A methionine on a strand of the target, a nuclear transport factor 2 family protein from an unclassified Novosphingobium, offers a long, flexible, greasy side chain, and our starting nanobody sets aromatic rings against it. Nothing here has been measured: every structure and outcome is a computed prediction.

The target: MATPTELVTHFVDLWEKDDGFTEAVNSYFTDNTVWENHGLLTTTGKEQALGFYHEFSKATGMTGMKIDMLAIAETGNKVLTHRIDRIIDANGTEVMTVPVMGIFEIDNGKIAAWRDYFDTLKNSPPSQ

The starting nanobody: EVQLVESGGGLVQAGGSLRLSCVASGIITDENILAWYRQPPGNERDWVATIWGIWLFYADSVKGRFTVSRDNAKNTLYLQMNSLEPEDTATYYCWDFLRDIWGQGTLVTVSS

Structure prediction before any mutation:
Amino acid sequence: MATPTELVTHFVDLWEKDDGFTEAVNSYFTDNTVWENHGLLTTTGKEQALGFYHEFSKATGMTGMKIDMLAIAETGNKVLTHRIDRIIDANGTEVMTVPVMGIFEIDNGKIAAWRDYFDTLKNSPPSQ
Amino acid sequence: EVQLVESGGGLVQAGGSLRLSCVASGIITDENILAWYRQPPGNERDWVATIWGIWLFYADSVKGRFTVSRDNAKNTLYLQMNSLEPEDTATYYCWDFLRDIWGQGTLVTVSS
Repeated sequence: MATPTELVTHFVDLWEKDDGFTEAVNSYFTDNTVWENHGLLTTTGKEQALGFYHEFSKATGMTGMKIDMLAIAETGNKVLTHRIDRIIDANGTEVMTVPVMGIFEIDNGKIAAWRDYFDTLKNSPPSQ
Repeated sequence: EVQLVESGGGLVQAGGSLRLSCVASGIITDENILAWYRQPPGNERDWVATIWGIWLFYADSVKGRFTVSRDNAKNTLYLQMNSLEPEDTATYYCWDFLRDIWGQGTLVTVSS
């Protein structure tokens, strides 16, 4: 019996595989799953989530991810994560590195909600 | 409704430099994902560069030659283009990802 922590760990581990985010969403989202990128946008369901992921990938050159799970904790059906999410391009270069605090709500072996919080302000773009 | 207006295009010799600007009619912040695309004559639009907060992303064909930046106080996105090649000839567009709005484009012609 997978715990909520085991479910979230596997979900995030899939992101590092080829096509792994698509597999992760298909395996663990429902058509009602809320995915919030706080301050940016919120999607509902698999189709909106994959649509956002594909458009973001096209606009950044992203082909993969590498995730450092710094901490993970569970309370009831909720899982809290402290991560470093690293976006990788086709050449293997890290093109984005973001510290993330995320919360997952688990229901019947699926993700009901996933909310990521991250900050863009402390690292304002360099003046050119 | 936010509008985007590109400027700074023109004719330049190979090896030259050019700086494009894209002015937004509304406020832009570090939360906005803003990009440059280009459309070579007779071809599809190709992604060039994206800026989101501190994060900068470049197509392989322009990496090391082009620099994307922004000035939030002026609501302006920039593309500094160095070491220009004839293959860089295109109409350049700015794009706001979340709002899904495009500017009208500015033509860059790079001659031999």

Numbering runs sequentially along each chain, with no antibody scheme. The nanobody's CDR2 covers that methionine, the target's Met96, while CDR3 meets a target helix around Phe52 and CDR1 reaches a target loop at Leu121. Each round mutates the working design, our best so far, and is compared with it.

## Round 1: I54L

CDR2's Ile54 only grazes the target's Thr120. With leucine there, the design underperforms badly in silico, and no reliable pose emerges. So slight a contact does not explain this; perhaps isoleucine's branching shapes the loop.

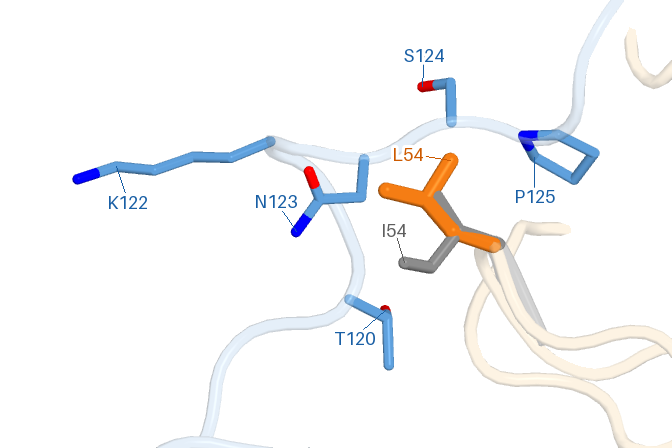
I54L overlaid on the earlier pose near Thr120 and Lys122, with the old side chain gray, the new one orange and target residues blue. Only one of the repeated predictions is pictured each time, with dashes for its possible hydrogen bonds; the description keeps to bonds found in a majority of the models.

## Round 2: I54F, F57Y

Ile54 becomes phenylalanine, and Phe57, which lies against the target's Thr60, Val95 and Met96, gains a hydroxyl. The pair is computed to be very unfavorable. The model cannot place the binder confidently, and either mutation could be responsible.

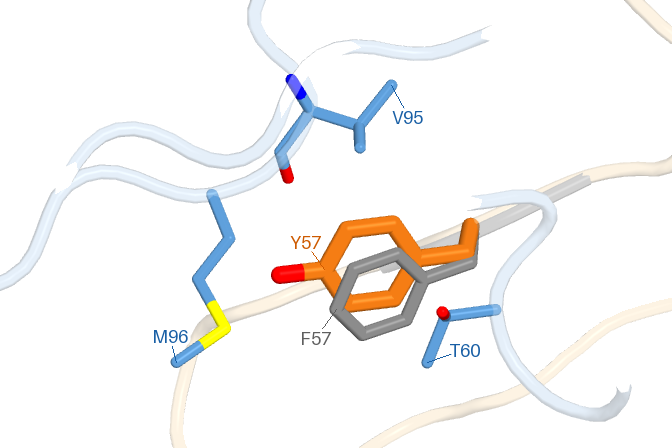
F57Y overlaid on the earlier pose, with target Thr60, Val95 and Met96.

## Round 3: D30K, F57K

Lysines replace both Phe57 and CDR1's Asp30, which touches the target's Leu121 and hydrogen-bonds to its Ser124. This is predicted to destabilize the complex severely, leaving no trustworthy pose. A charge on the greasy Val95 and Met96 patch is one plausible cause.

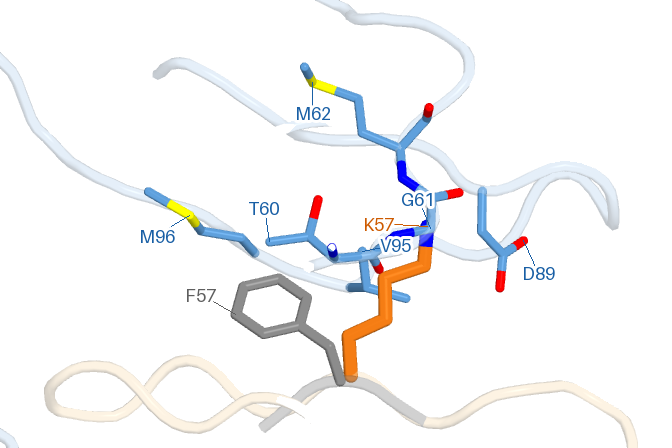
F57K overlaid on the earlier pose, with target Thr60, Asp89, Val95 and Met96.

## Round 4: F97L, L98V

Two CDR3 side chains shrink: Phe97, resting on the target's Phe52, Glu55 and Phe56, and Leu98, on its Leu40 and Leu41. The modelled interface improves greatly, and this becomes the working design.

Leu97 keeps Phe52 and Glu55, and Val98 keeps Leu40. The pose shifts, and the binder's Ile54 now makes a backbone-to-backbone hydrogen bond with the target's Thr120 and touches its Lys122. Less bulk in CDR3 may let CDR2 settle, though we cannot credit either mutation alone.

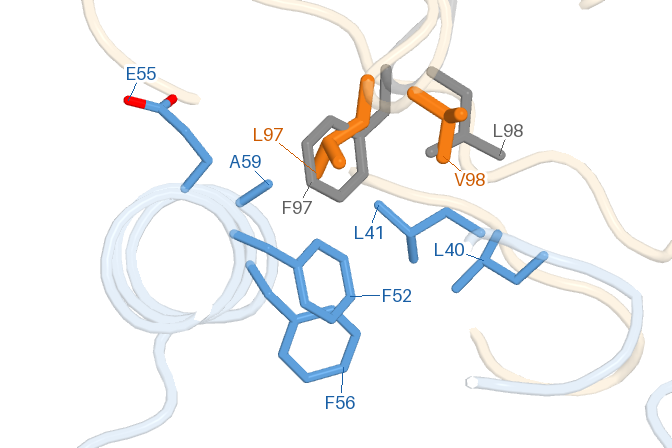
F97L and L98V with target Leu40, Leu41, Phe52, Glu55 and Phe56.

## Round 5: W52S, L97H

CDR2's Trp52 spans the target's Leu40, Phe56, Met96, Phe118 and Thr120. It becomes serine, while Leu97, on the target helix, becomes histidine. The variant underperforms heavily in silico and has no dependable pose. Serine probably leaves that hydrophobic surface uncovered, although histidine may contribute.

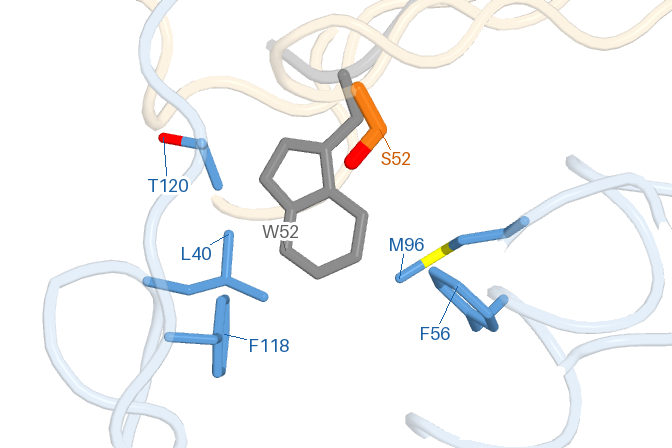
W52S overlaid on the earlier pose, with target Leu40, Phe56, Met96 and Phe118.

## Round 6: T50V

CDR2's Thr50 hydrogen-bonds to the backbone of the target's Ala59. Valine, nearly the same shape, is computed to be strongly unfavorable, and the pose becomes uncertain. With only a hydroxyl exchanged for a methyl, that bond looks important.

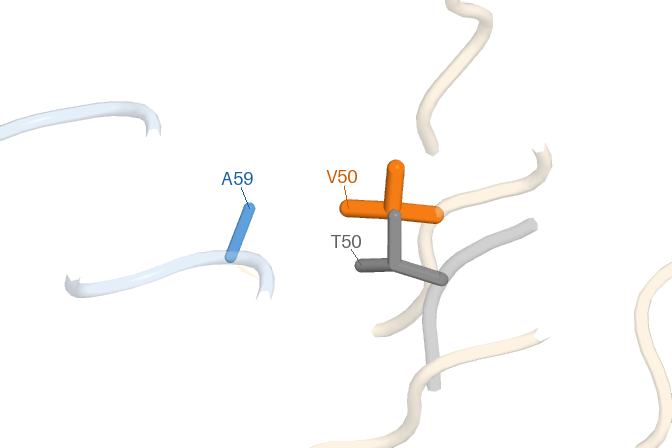
T50V beside target Ala59.

## Round 7: W55R

CDR2's Trp55 covers the target's Met96, Val98 and Thr120 and hydrogen-bonds to its Thr97 backbone. With arginine, the modelled interface deteriorates sharply. The new side chain touches Met96 and Asn123 but loses the other contacts, suggesting that this strand prefers a ring to a flexible, charged chain.

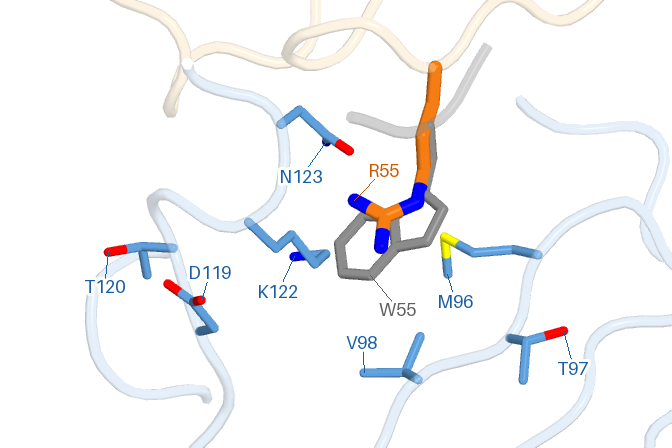
W55R with target Met96, Thr97, Val98 and Asn123.

## Round 8: W52L, G53T

Trp52, on its broad hydrophobic patch, becomes leucine, and Gly53, just brushing the target's Thr120, becomes threonine. The design underperforms in silico. It adopts a different pose, with Leu52 on the target's Leu41, Phe52 and Glu55, and Thr53 hydrogen-bonded to Glu55. Either a smaller anchor or the loss of glycine's flexibility could explain the move.

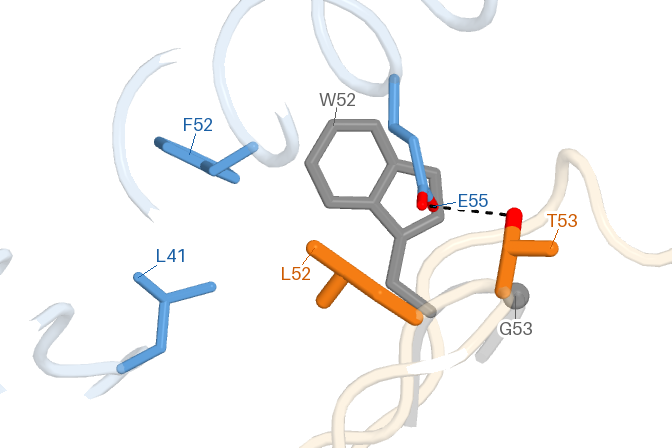
W52L and G53T, the old binder overlaid on the new pose, with target Leu41, Phe52 and Glu55.

## Round 9: F57L

Now Phe57 changes alone, over the target's Thr60, Val95 and Met96. Leucine is predicted to destabilize the complex greatly, and no convincing pose remains. Hydrophobicity is apparently not enough; the ring's reach or flatness seems to matter.

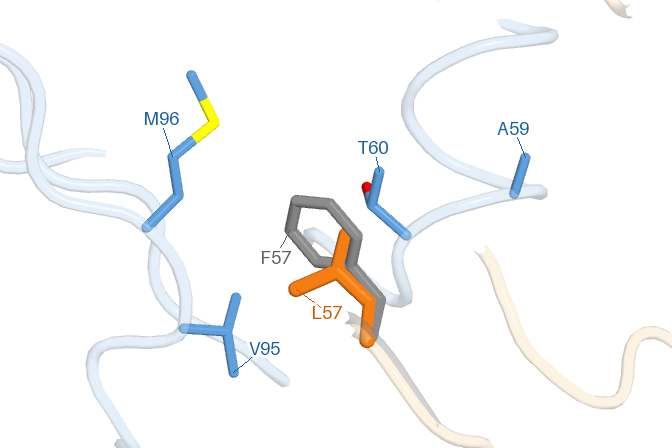
F57L overlaid on the earlier pose, with target Thr60, Val95 and Met96.

## Round 10: E31N, F57A

CDR1's Glu31, against the target's Gly39, becomes asparagine, and Phe57 is trimmed to alanine. The modelled interface deteriorates markedly. Asn31 hydrogen-bonds to the target's Thr120, but Ala57 reaches only Thr60, and Ile54 loses its backbone bond. Given round 9, the missing ring is the likelier cause.

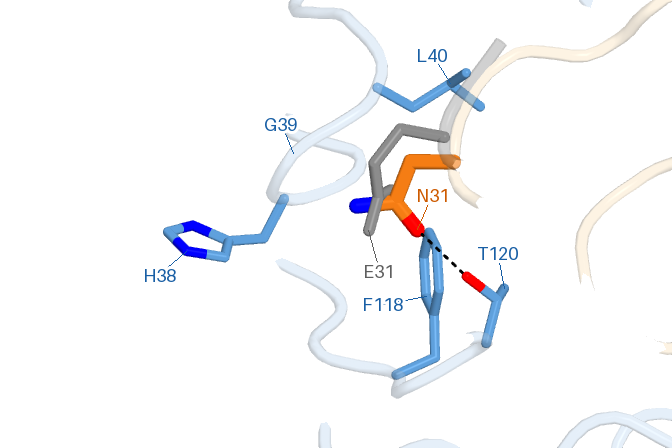
E31N with target Gly39 and Thr120.

## Round 11: E31R

Glu31, still on the target's Gly39, reverses its charge. This variant outperforms the working design in silico and replaces it.

Arg31 hydrogen-bonds to the backbones of the target's His38 and Phe118 and lies against Gly39 and Thr120. Arginine can donate to backbone carbonyls, as glutamate cannot, and its charge probably suits the target's nearby Asp119. The binder's Asp30 gains a hydrogen bond to Thr120, but now sits close to that like-charged aspartate.

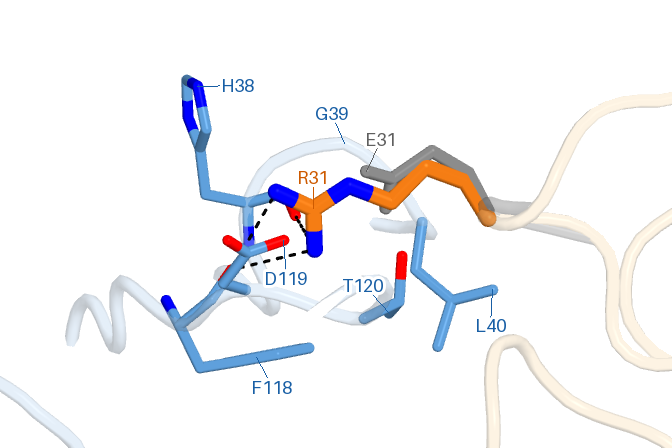
E31R with target His38, Gly39, Phe118, Asp119 and Thr120.

## Round 12: W55Y, F57N

Both rings flanking the target's Met96 change, Trp55 to tyrosine and Phe57 to asparagine. Together they are computed to be highly unfavorable. In a shifted pose, Tyr55 holds the target's Met96 and Val98 and bonds to its Thr97 backbone, whereas Asn57 retains only Thr60. Suspicion again falls on position 57.

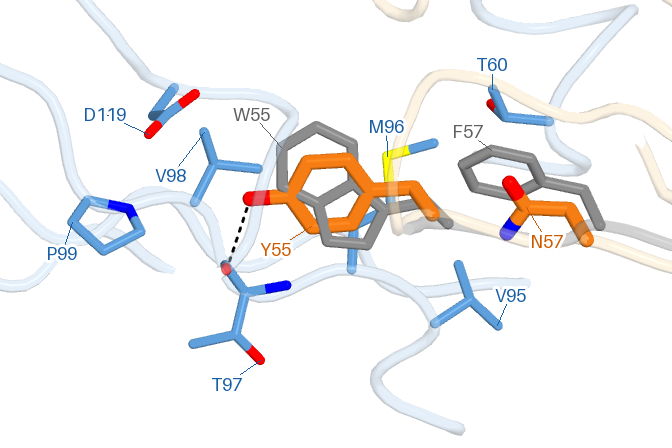
W55Y and F57N with target Thr60, Val95, Met96, Thr97 and Val98.

## Round 13: G53E, V98I

Gly53, at the edge of the target's Thr120, becomes glutamate, and Val98, on its Leu40 and Leu41, becomes isoleucine. The design underperforms by a wide margin in silico, with no credible pose. Crowding is possible at either position.

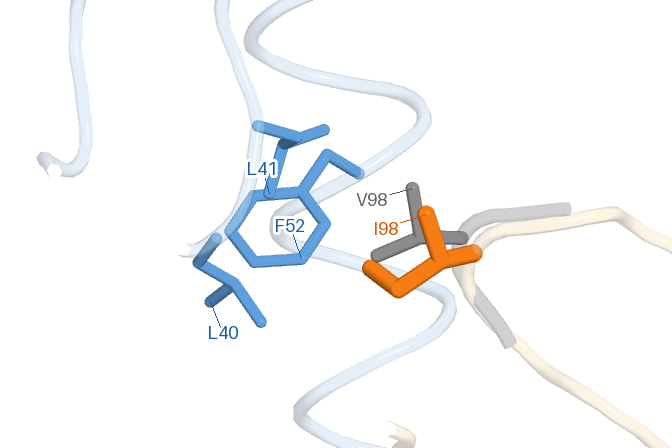
V98I with target Leu40, Leu41 and Phe52.

## Round 14: R31E, L97G

Arg31, bonded to the target's backbone, reverts to glutamate, and Leu97, on the target's Phe52, becomes glycine. These mutations are predicted to destabilize the complex drastically, and the model finds no firm pose. The reversion undoes an earlier gain, and glycine probably adds lost packing and a floppier CDR3.

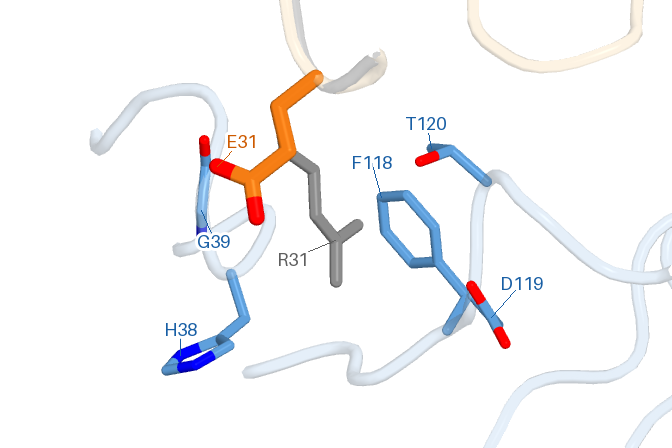
R31E overlaid on the earlier pose, with target His38, Phe118 and Asp119.

## Round 15: R31Y, I54T

Arg31 becomes tyrosine, and Ile54, which bonds to the target's Thr120 backbone and touches its Leu121 and Lys122, becomes threonine. The modelled interface deteriorates steeply. Tyr31 keeps the packing but not arginine's hydrogen bonds. Thr54 adds a bond to Thr120 yet loses Lys122. Both losses may count.

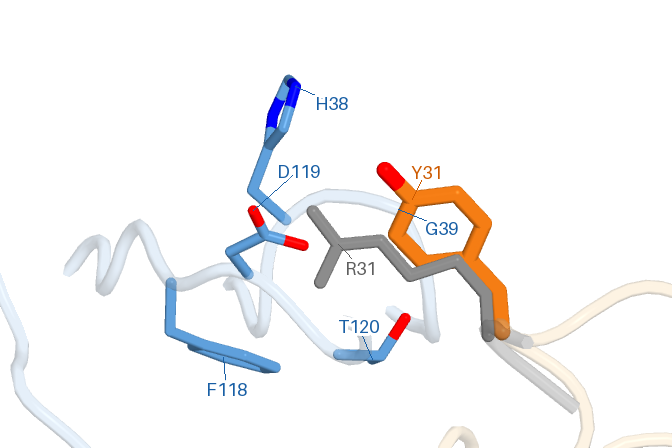
R31Y with target His38, Gly39, Phe118 and Thr120.

## Round 16: D30P, W55Y

Asp30, touching the target's Thr120 and Leu121 near its Asp119, becomes proline. Trp55, on the target's Met96, Val98 and Thr120, becomes tyrosine. The combination is computed to be favorable, and we carry both forward.

Pro30 rests on Leu121, and Arg31 trades its Phe118 bond for a salt bridge with Asp119. Tyr55 covers Met96 and Thr120 and hydrogen-bonds to the target's Thr97 backbone. Relieved charge repulsion and a well-placed hydroxyl could both help, but we cannot separate them.

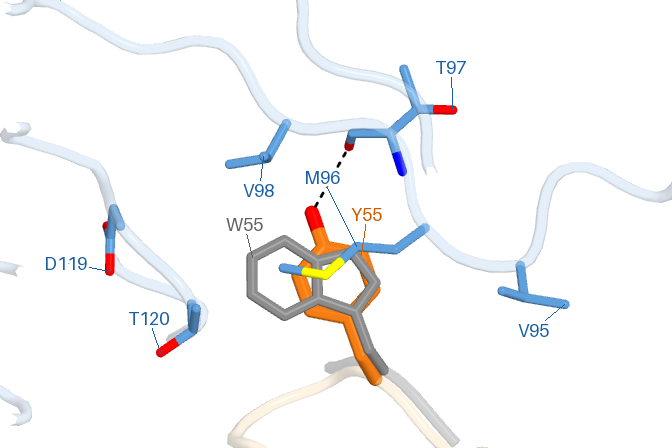
W55Y with target Met96, Thr97, Val98 and Thr120.

## Round 17: R31F, Y55F

Phenylalanine replaces both the salt-bridging Arg31 and the hydrogen-bonding Tyr55. In silico, the variant underperforms severely. Phe31 merely skims the target's Gly39, Leu40 and Thr120, while Phe55 keeps its packing without the Thr97 bond. The lost polar contacts are the likely cost.

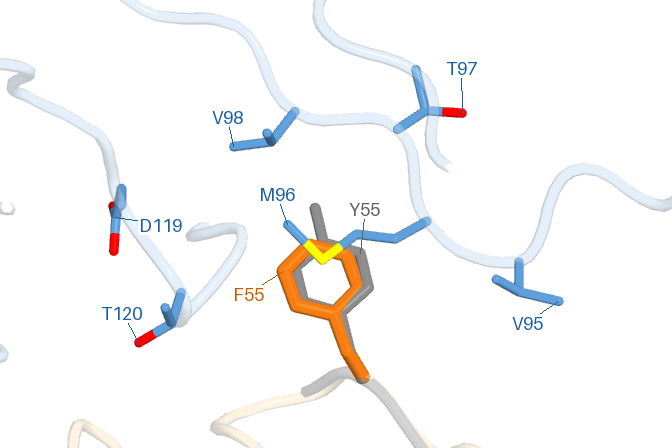
Y55F with target Met96, Thr97 and Thr120.

## Round 18: I33F, G53S

CDR1's Ile33, on the target's Leu40 and Phe56, becomes phenylalanine, and Gly53, grazing its Thr120 and Leu121, becomes serine. The modelled interface deteriorates substantially. Phe33 leaves Leu40 for Ala59 and Thr60, and Ser53 bonds to Thr120's backbone, but Arg31's salt bridge and Ile54's backbone bond disappear. The added bulk may displace these neighbors.

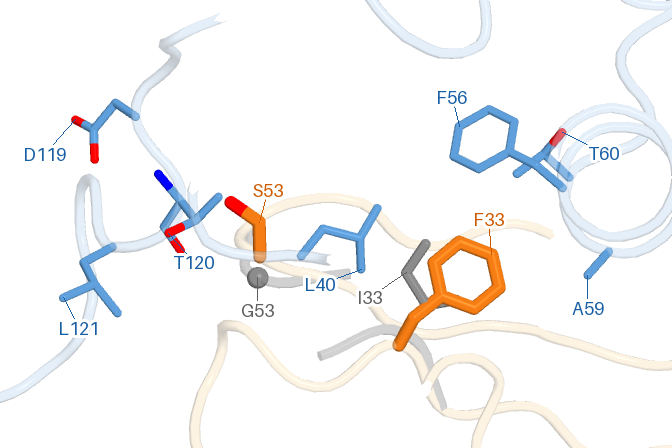
I33F and G53S with target Leu40, Phe56, Ala59, Thr60 and Thr120.

## What this target wants

The best design comes from round 16. Carrying D30P, E31R, W55Y, F97L and L98V, it far outperforms the start in silico and has a confidently predicted interface.

Its sequence: EVQLVESGGGLVQAGGSLRLSCVASGIITPRNILAWYRQPPGNERDWVATIWGIYLFYADSVKGRFTVSRDNAKNTLYLQMNSLEPEDTATYYCWDLVRDIWGQGTLVTVSS

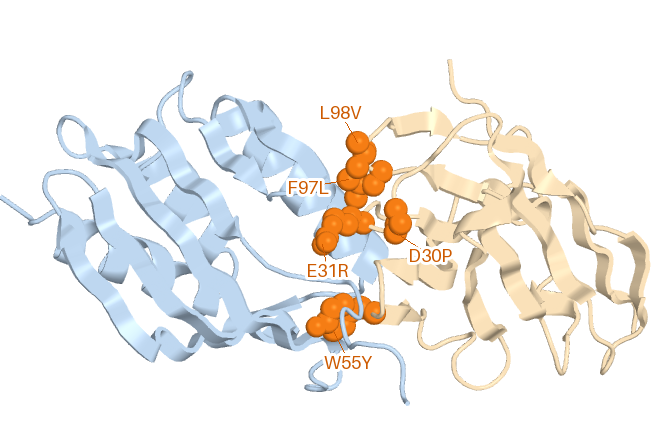
The final complex, with the target pale blue, the binder pale orange and the mutated side chains as orange spheres.

The predictions favor aromatic rings around the target's Met96: the binder's Trp52, Phe57 and, at position 55, a ring that can donate a hydrogen bond to the target's Thr97 backbone. They favor Thr50's hydroxyl facing the target's Ala59, isoleucine at 54 along its Thr120 loop, and arginine at 31 near its Asp119, with an uncharged neighbor such as Pro30. In CDR3, the modest hydrophobes Leu97 and Val98 suit the target's Phe52 and Leu40.

The predictions disfavor shrinking Trp52, replacing Phe57, putting charge on the Met96 strand and removing the polar groups at 31, 50 or 55. Enlarging Gly53 or Ile33 also looks risky, though those mutations appear only in pairs.